# Design review: a helical minibinder against OsmC

The binder covers a mostly helical surface of osmotically inducible protein OsmC from Bacteroidota. Lysines and arginines dominate this face, interspersed with acidic side chains and a patch of isoleucine, methionine, leucine and tyrosine. All structures and changes in binding described here come from computation, not measurement.

Target sequence: MSHIVTTSYNLGMSFTSHIDSHTLQMESSVPGNDSPGAPSPKKLMLASLTGCTGVDIVSILEKMKVSFSDFTITAIADLSASHPQIYNRVKLEYRIKIDEAERPRMERAMKLSEEKYCGVMAMFKAFATIETHLEIVPQ

Starting design: RNFSSAADRAAYERAFEELLDLYDELKARGLVSPEVLRTFDAQVMGDGREDDRIEERVAALRRALDAN

Backbone model:
Amino acid sequence: MSHIVTTSYNLGMSFTSHIDSHTLQMESSVPGNDSPGAPSPKKLMLASLTGCTGVDIVSILEKMKVSFSDFTITAIADLSASHPQIYNRVKLEYRIKIDEAERPRMERAMKLSEEKYCGVMAMFKAFATIETHLEIVPQ
Amino acid sequence: RNFSSAADRAAYERAFEELLDLYDELKARGLVSPEVLRTFDAQVMGDGREDDRIEERVAALRRALDAN
């Protein structure tokens, strides 16, 4: 079964992608306007990465019966110097409010996502170095 | 998930850790069969309605390891 995404041109540098029953706005900056009304297409790859591993980790923590809150994942990505400019290094900063005693379970959930379940992570590892960091916020 | 006692929760948590350790060992030895993979994925990412099968699933992975 193939996944289908249709991206339609609107105006200027603005596009709308249709994904199943949902839509997603994209817009590239132009000279004279560096505050577009929607995220740029390339940065949406970072949103996909953080979202994909985030879903895995939530699912796994629920199966481990770990209670948590305030879970965020931040991707900090560097671009290559030459064209085409790709993300060649991505730092993922996981931040989560859990009991410190649960740190090993959180770390295993992160490892399972990174190494087994997250397809977007696997795709990124084909072209980028991924570094991860975990910050636990005490309950 | 609701547990009927703190001991039942602790037993589940220990079994989950053992499941993970067994999978890591099977993987390190190149012994992850399709059956091992299905068993592991069912507990870790599957429908939570059957999470009480964890001891059965741990036993299955242990048997796979012991058979080699």

The binder has 68 residues and three helices. Helix 1 runs from the target's Lys63, Met64 and Lys65, where a helix gives way to a loop, across to its Arg105 and Arg108. Helix 2 lies against the target's Ile60, Leu112, Lys116 and Tyr117, while helix 3 reaches its Lys63 and Lys65. Each variant is built on and compared with the working design, the best sequence up to that point.

## 1. D51G

D51G, in helix 3, comes out behind in the prediction, so the starting sequence remains the working design. The binder's Asp51 forms salt bridges with target Lys63 and Lys65, whereas glycine has no lasting contact. A backbone hydrogen bond from binder Gln43 to target Lys63 also disappears. Lost charge pairing is the likely cost, and glycine may loosen the helix as well.

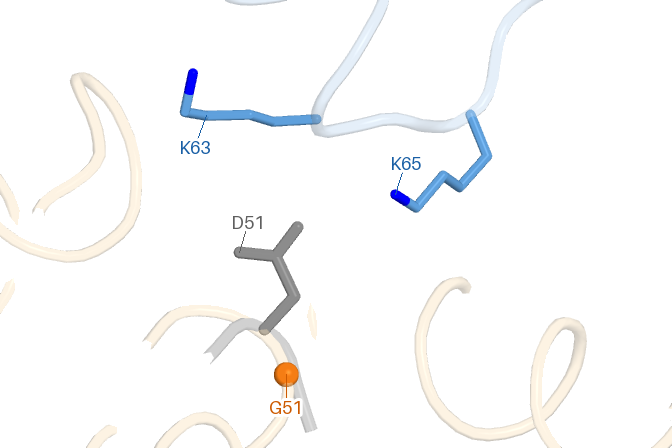
D51G beside target Lys63 and Lys65, with the old side chain in gray, the new residue in orange and the target's residues in blue. In every panel, a dashed line is a polar contact in that particular model; some don't hold up in repeat predictions, and the text doesn't count them.

## 2. E17D

With E17D in helix 1, predicted binding is improved, and the edit is carried forward. The binder's Glu17 pairs with target Arg105 and Arg108. The shorter Asp17 keeps only the bridge to Arg105, against which binder Glu13 now packs. The shorter acid may let its neighbours settle better around that arginine, though the contacts alone do not clearly explain the gain.

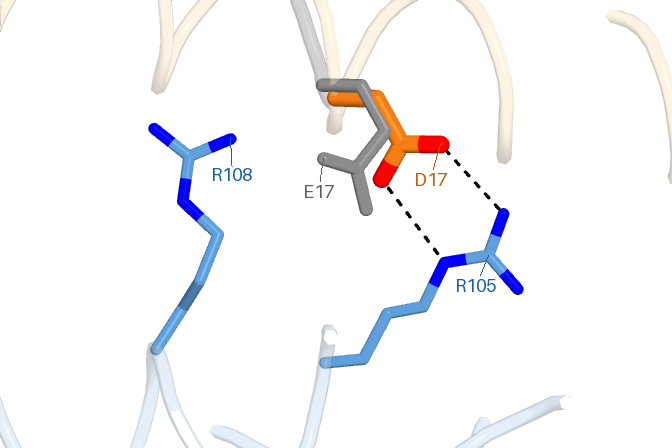
E17D with target Arg105 and Arg108.

## 3. F40M

F40M, in helix 2, reduces predicted binding and is dropped. The binder's Phe40 rests on target Leu112 and Lys116, while methionine only grazes target Tyr117. Binder Met45 also loses its packing on target Ser59 and Ile60, and a new salt bridge from binder Lys27 to target Glu115 does not make up the difference. A flat ring probably covers this patch better than a flexible chain.

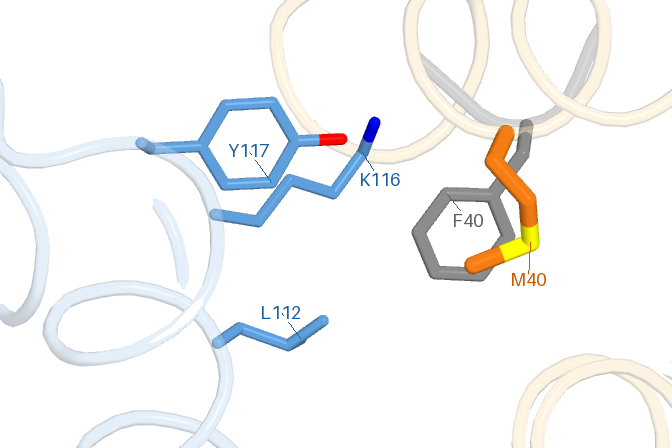
F40M with target Leu112, Lys116 and Tyr117.

## 4. D17A+L20Y

The helix 1 pair D17A+L20Y comes out far behind in the prediction and is not kept. In the working design, Asp17 pairs with target Arg105 and Leu20 lies against target Arg108. The variant cannot be placed reliably on the target, so its contacts are unknown. Removing a charge and adding a bulky ring could each be responsible.

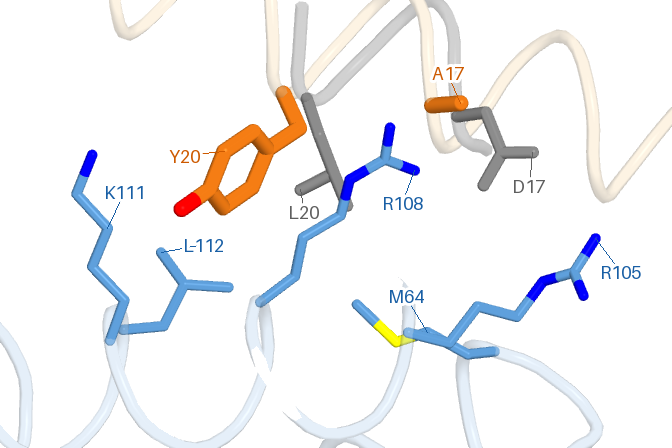
D17A+L20Y near target Arg105, Arg108, Lys111 and Leu112.

## 5. D8E+A10E+L37D

D8E+A10E+L37D comes out ahead in the prediction, and all three edits join the working design. Binder positions 8 and 10, in helix 1, have no persistent target contact before or after. In helix 2, Leu37 only brushes target Lys116, whereas Asp37 forms a salt bridge with it. That pairing is the most visible explanation, but it is not tested alone, and the other edits could act through helix stability or overall charge.

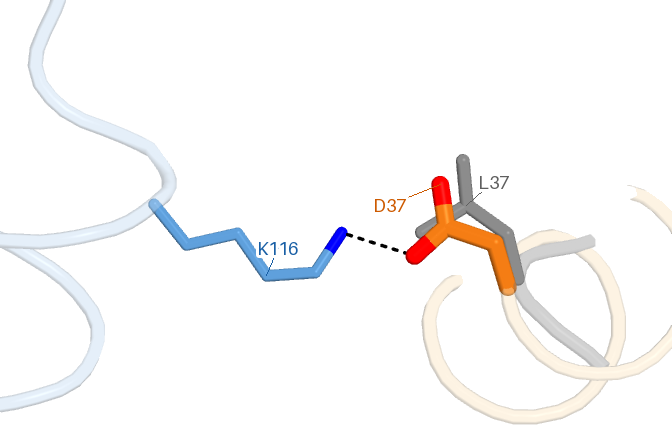
L37D beside target Lys116.

## 6. E13D

Predicted binding is essentially unchanged by E13D in helix 1, and the working design keeps Glu13. The glutamate bridges to target Arg105 but also sits near the like charge of target Glu102. Aspartate gives up both the attraction and the repulsion while still packing on Arg105, and binder Arg9 gains packing on target Lys65. These effects may roughly cancel.

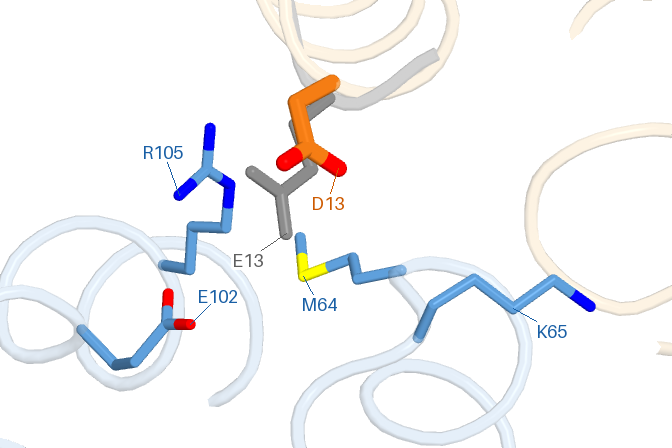
E13D among target Met64, Lys65, Glu102 and Arg105.

## 7. Y12F

Y12F, also in helix 1, comes out about level in the prediction and is not adopted. The binder's Tyr12 hydrogen-bonds to the backbone of target Lys63 and leans on target Lys65. Phenylalanine lacks the hydroxyl for that bond but packs against both Met64 and Lys65 of the target. The ring thus seems sufficient, perhaps because added packing offsets the lost bond.

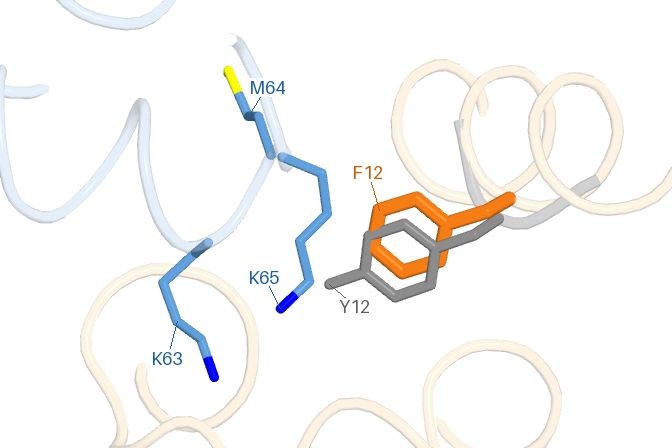
Y12F with target Lys63, Met64 and Lys65.

## 8. V44W

With V44W in helix 2, predicted binding is sharply reduced, so valine stays. The binder's Val44 fits against target Ile60 and Tyr117. Tryptophan keeps Ile60 but leaves Tyr117, contacting target Ser59, Lys63 and Met64 instead. Meanwhile, target Lys63 loses its packing with binder Phe16 and its backbone hydrogen bonds with binder Gln43 and Gly46. The large indole appears to make its own contacts at the expense of its neighbours'.

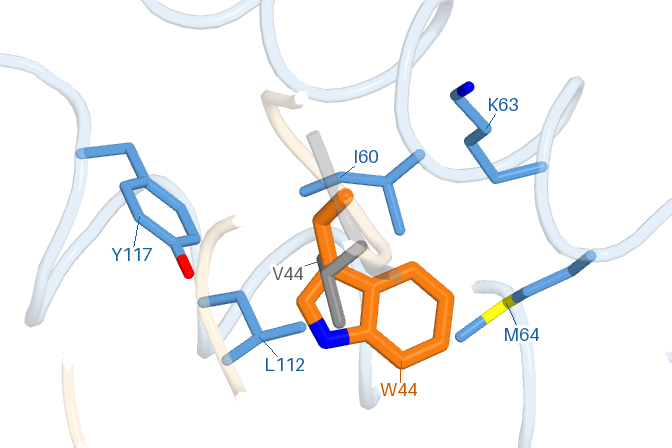
V44W among target Ile60, Lys63, Met64, Leu112 and Tyr117.

## 9. E13Q+Q43M

E13Q+Q43M improves predicted binding and becomes the working design. In helix 1, neutral Gln13 gives up the salt bridge to target Arg105 and escapes the repulsion from target Glu102. It hydrogen-bonds to the backbone of target Met64 and Lys65 and packs against Lys65 and Arg105. In helix 2, Met43 retains the backbone hydrogen bond to target Lys63, although binder Gly46 loses its own. The contacts point toward position 13, but neither edit is isolated.

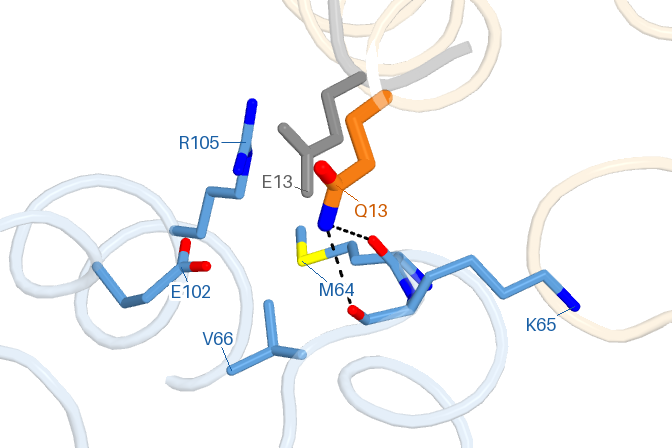
E13Q with target Met64, Lys65, Val66, Glu102 and Arg105.

## 10. Q13M

Q13M leaves predicted binding about the same, and Gln13 is retained. Methionine cannot reproduce glutamine's hydrogen bonds to the target backbone, yet it still lies against target Lys65 and Arg105. Binder Arg9 switches from packing on Lys65 to bonding with its backbone. Reach and packing may matter more than polarity at position 13, or Arg9 may be compensating.

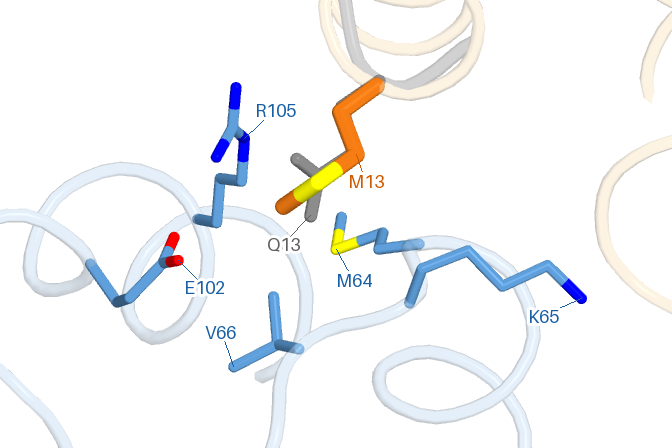
Q13M among target Met64, Lys65, Glu102 and Arg105.

## 11. R9D+Y12D+F40W

R9D+Y12D+F40W falls far behind in the prediction and is discarded. Both new aspartates in helix 1 form salt bridges with target Lys65, but that lysine loses its packing with binder positions 3, 9 and 12. In helix 2, Trp40 keeps target Lys116 and hydrogen-bonds to target Tyr117 while leaving Leu112. Added charge pairs apparently cannot replace the lost packing, though the cost cannot be assigned to any single edit.

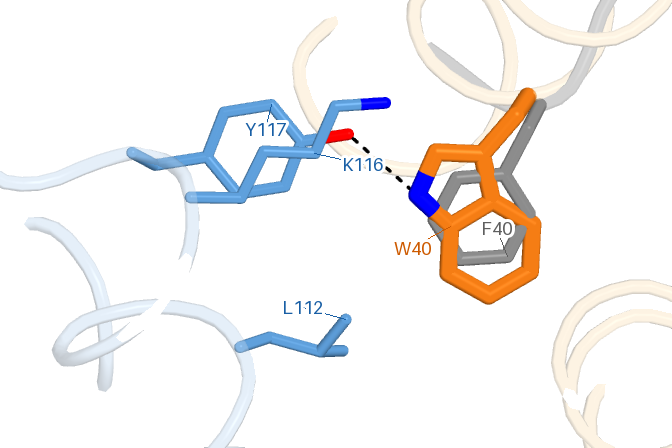
F40W with target Leu112, Lys116 and Tyr117.

## 12. F40P

With F40P, predicted binding is greatly reduced, and Phe40 stays. Proline loses the ring's contacts with target Leu112 and Lys116 and scarcely reaches target Tyr117. Binder Leu20 picks up contact with Leu112, while binder Asp47 loses a backbone hydrogen bond to target Lys63. Proline also lacks the amide hydrogen that a helix relies on, so strain in helix 2 may explain why it fares worse than methionine.

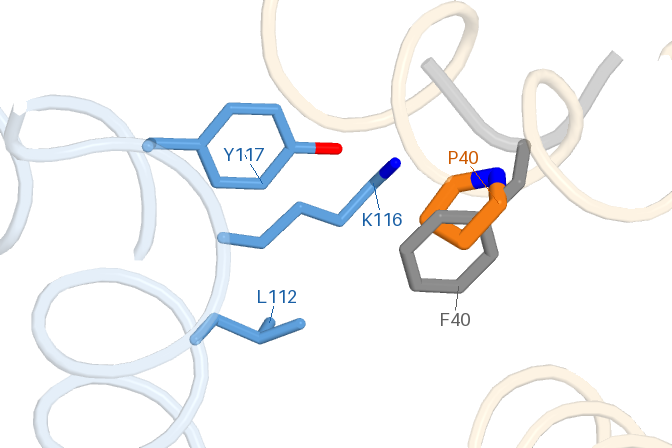
F40P beside target Leu112, Lys116 and Tyr117.

## 13. F16E+D21S+E50L

F16E+D21S+E50L comes out far behind in the prediction, leaving the working design as it is. Before the edits, binder Phe16 packs against target Lys63 and Met64, binder Asp21 pairs with target Arg108, and binder Glu50 only skims Lys63. Afterward, the prediction settles on no dependable arrangement of the complex. Putting a charge at a packing site and removing a salt bridge are both plausible causes.

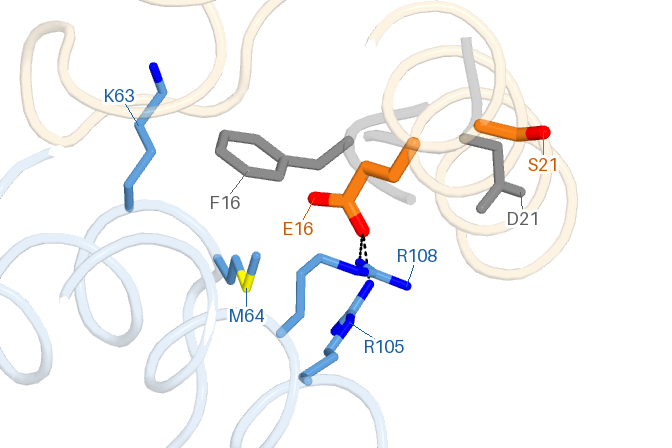
F16E+D21S with target Lys63, Met64, Arg105 and Arg108.

## 14. F3D+F16I

Predicted binding is reduced for F3D+F16I, which is set aside. Phe3, in the binder's opening loop, rests on target Lys65, whereas Asp3 finds no stable partner. In helix 1, Ile16 still touches target Lys63 and Met64, but nearby Gln13 no longer packs on Lys65. Thinner cover over that lysine may be the cost, or the branched isoleucine may fit less well than a ring.

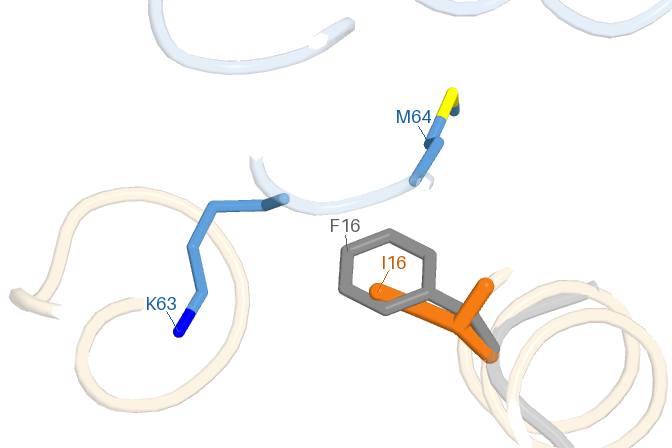
F16I with target Lys63 and Met64.

## 15. R9L+Q13W

R9L+Q13W comes out behind in the prediction, and neither helix 1 edit is kept. The binder's Leu9 packs against target Lys65, as Arg9 does. Trp13 keeps contact with target Arg105 and the hydrogen bond to the backbone of target Met64, but loses both bonding and packing with Lys65. This suggests a poorer fit for the bulky ring, although an effect of R9L cannot be excluded.

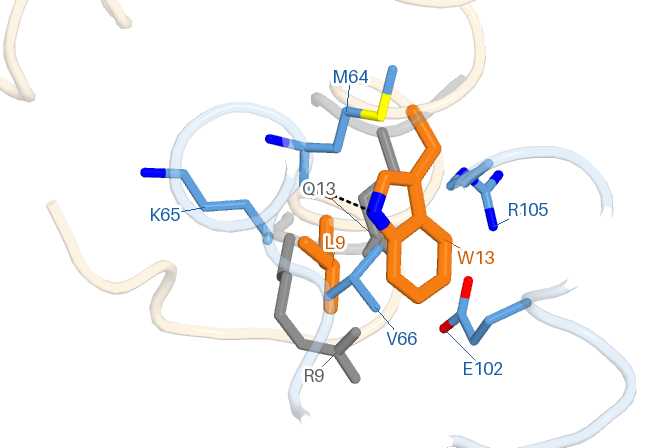
R9L+Q13W near target Met64, Lys65, Glu102 and Arg105.

## 16. F16H+D51Y

F16H+D51Y strongly reduces predicted binding and is not carried forward. The binder's His16 holds on to target Met64 but loses Lys63. In helix 3, Tyr51 trades the aspartate's salt bridges with target Lys63 and Lys65 for packing and a hydrogen bond to Lys65. Together with D51G, this suggests that position 51 benefits from a negative charge, though the more polar ring at 16 may share the blame.

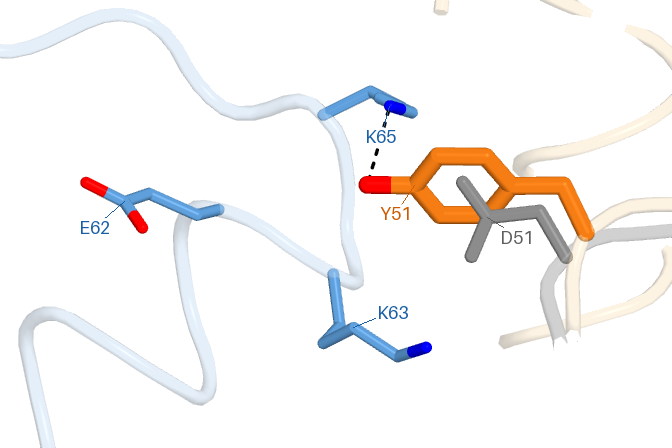
D51Y with target Glu62, Lys63 and Lys65.

## 17. F40L

F40L comes out behind in the prediction, so the working design keeps phenylalanine. Leucine still packs against target Lys116 but no longer reaches target Leu112, and a new contact there from binder Leu20 does not compensate. Like methionine, tryptophan and proline, it fails to span both residues, which suggests that shape matters here beyond simple hydrophobicity.

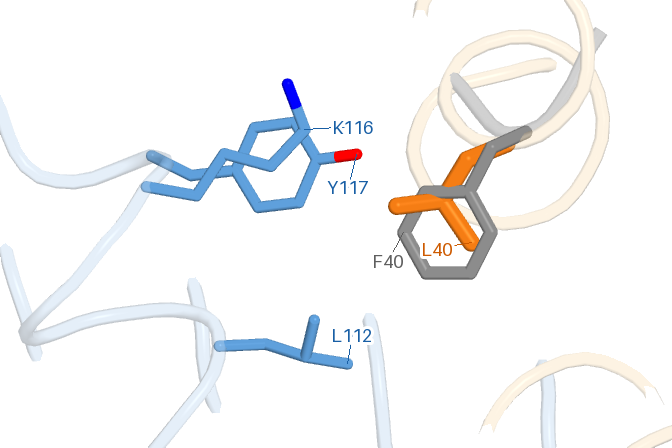
F40L with target Leu112, Lys116 and Tyr117.

## 18. Q13N

With Q13N, predicted binding is greatly reduced, and Gln13 stays. Asparagine, one methylene shorter, still touches target Arg105 but loses the hydrogen bonds to the backbone of target Met64 and Lys65. Neither it nor binder Arg9 now packs on Lys65. Since methionine is tolerated without those bonds, insufficient reach toward Lys65 is the likelier cause, though the contacts do not fully explain so large a drop.

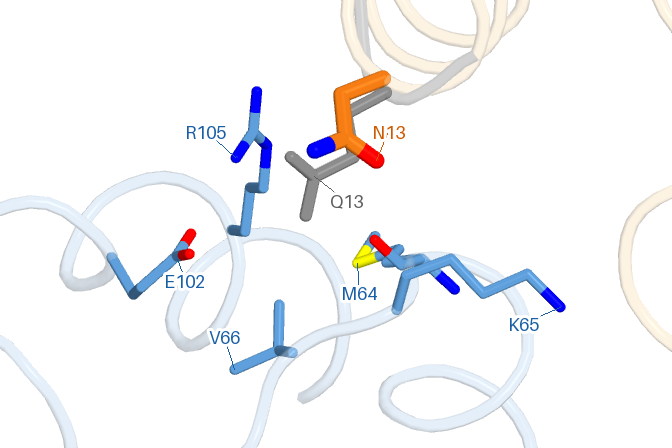
Q13N among target Met64, Lys65, Glu102 and Arg105.

## The resulting design

The best design overall is variant 9, which carries D8E+A10E+E13Q+E17D+L37D+Q43M. It comes out far ahead of the starting design in the prediction, and its interface is modelled with confidence.

Final sequence: RNFSSAAEREAYQRAFDELLDLYDELKARGLVSPEVDRTFDAMVMGDGREDDRIEERVAALRRALDAN

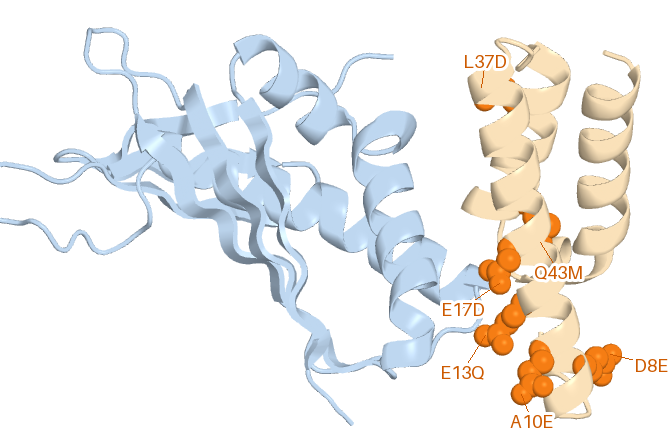
The final complex, with the target in pale blue, the binder in pale orange and side chains that differ from the start as orange spheres.

## What this target wants from a binder

The predictions favor closely fitted hydrophobic side chains bordered by acids. On helix 2, that means Phe40 across target Leu112 and Lys116, and a compact Val44 against target Ile60 and Tyr117. On helix 1, either tyrosine or phenylalanine serves at position 12, and position 13 suits a long, neutral, unbranched chain, glutamine or methionine, that reaches target Lys65 and Arg105. Binder Phe3, Phe16 and Leu20 also look worth keeping, although the evidence comes only from combined edits.

Around this packing, the favored design pairs binder Asp17 with target Arg105, binder Asp21 and Asp24 with target Arg108, binder Asp37 with target Lys116, and binder Asp51 with target Lys63 and Lys65.

Acids are not favored everywhere on this basic surface, since every variant that swaps a contacting aromatic ring for one falls behind, albeit alongside other edits. The predictions also argue against bulk at binder position 44, asparagine at 13, loss of the charge at 51, and replacing Phe40, particularly with proline.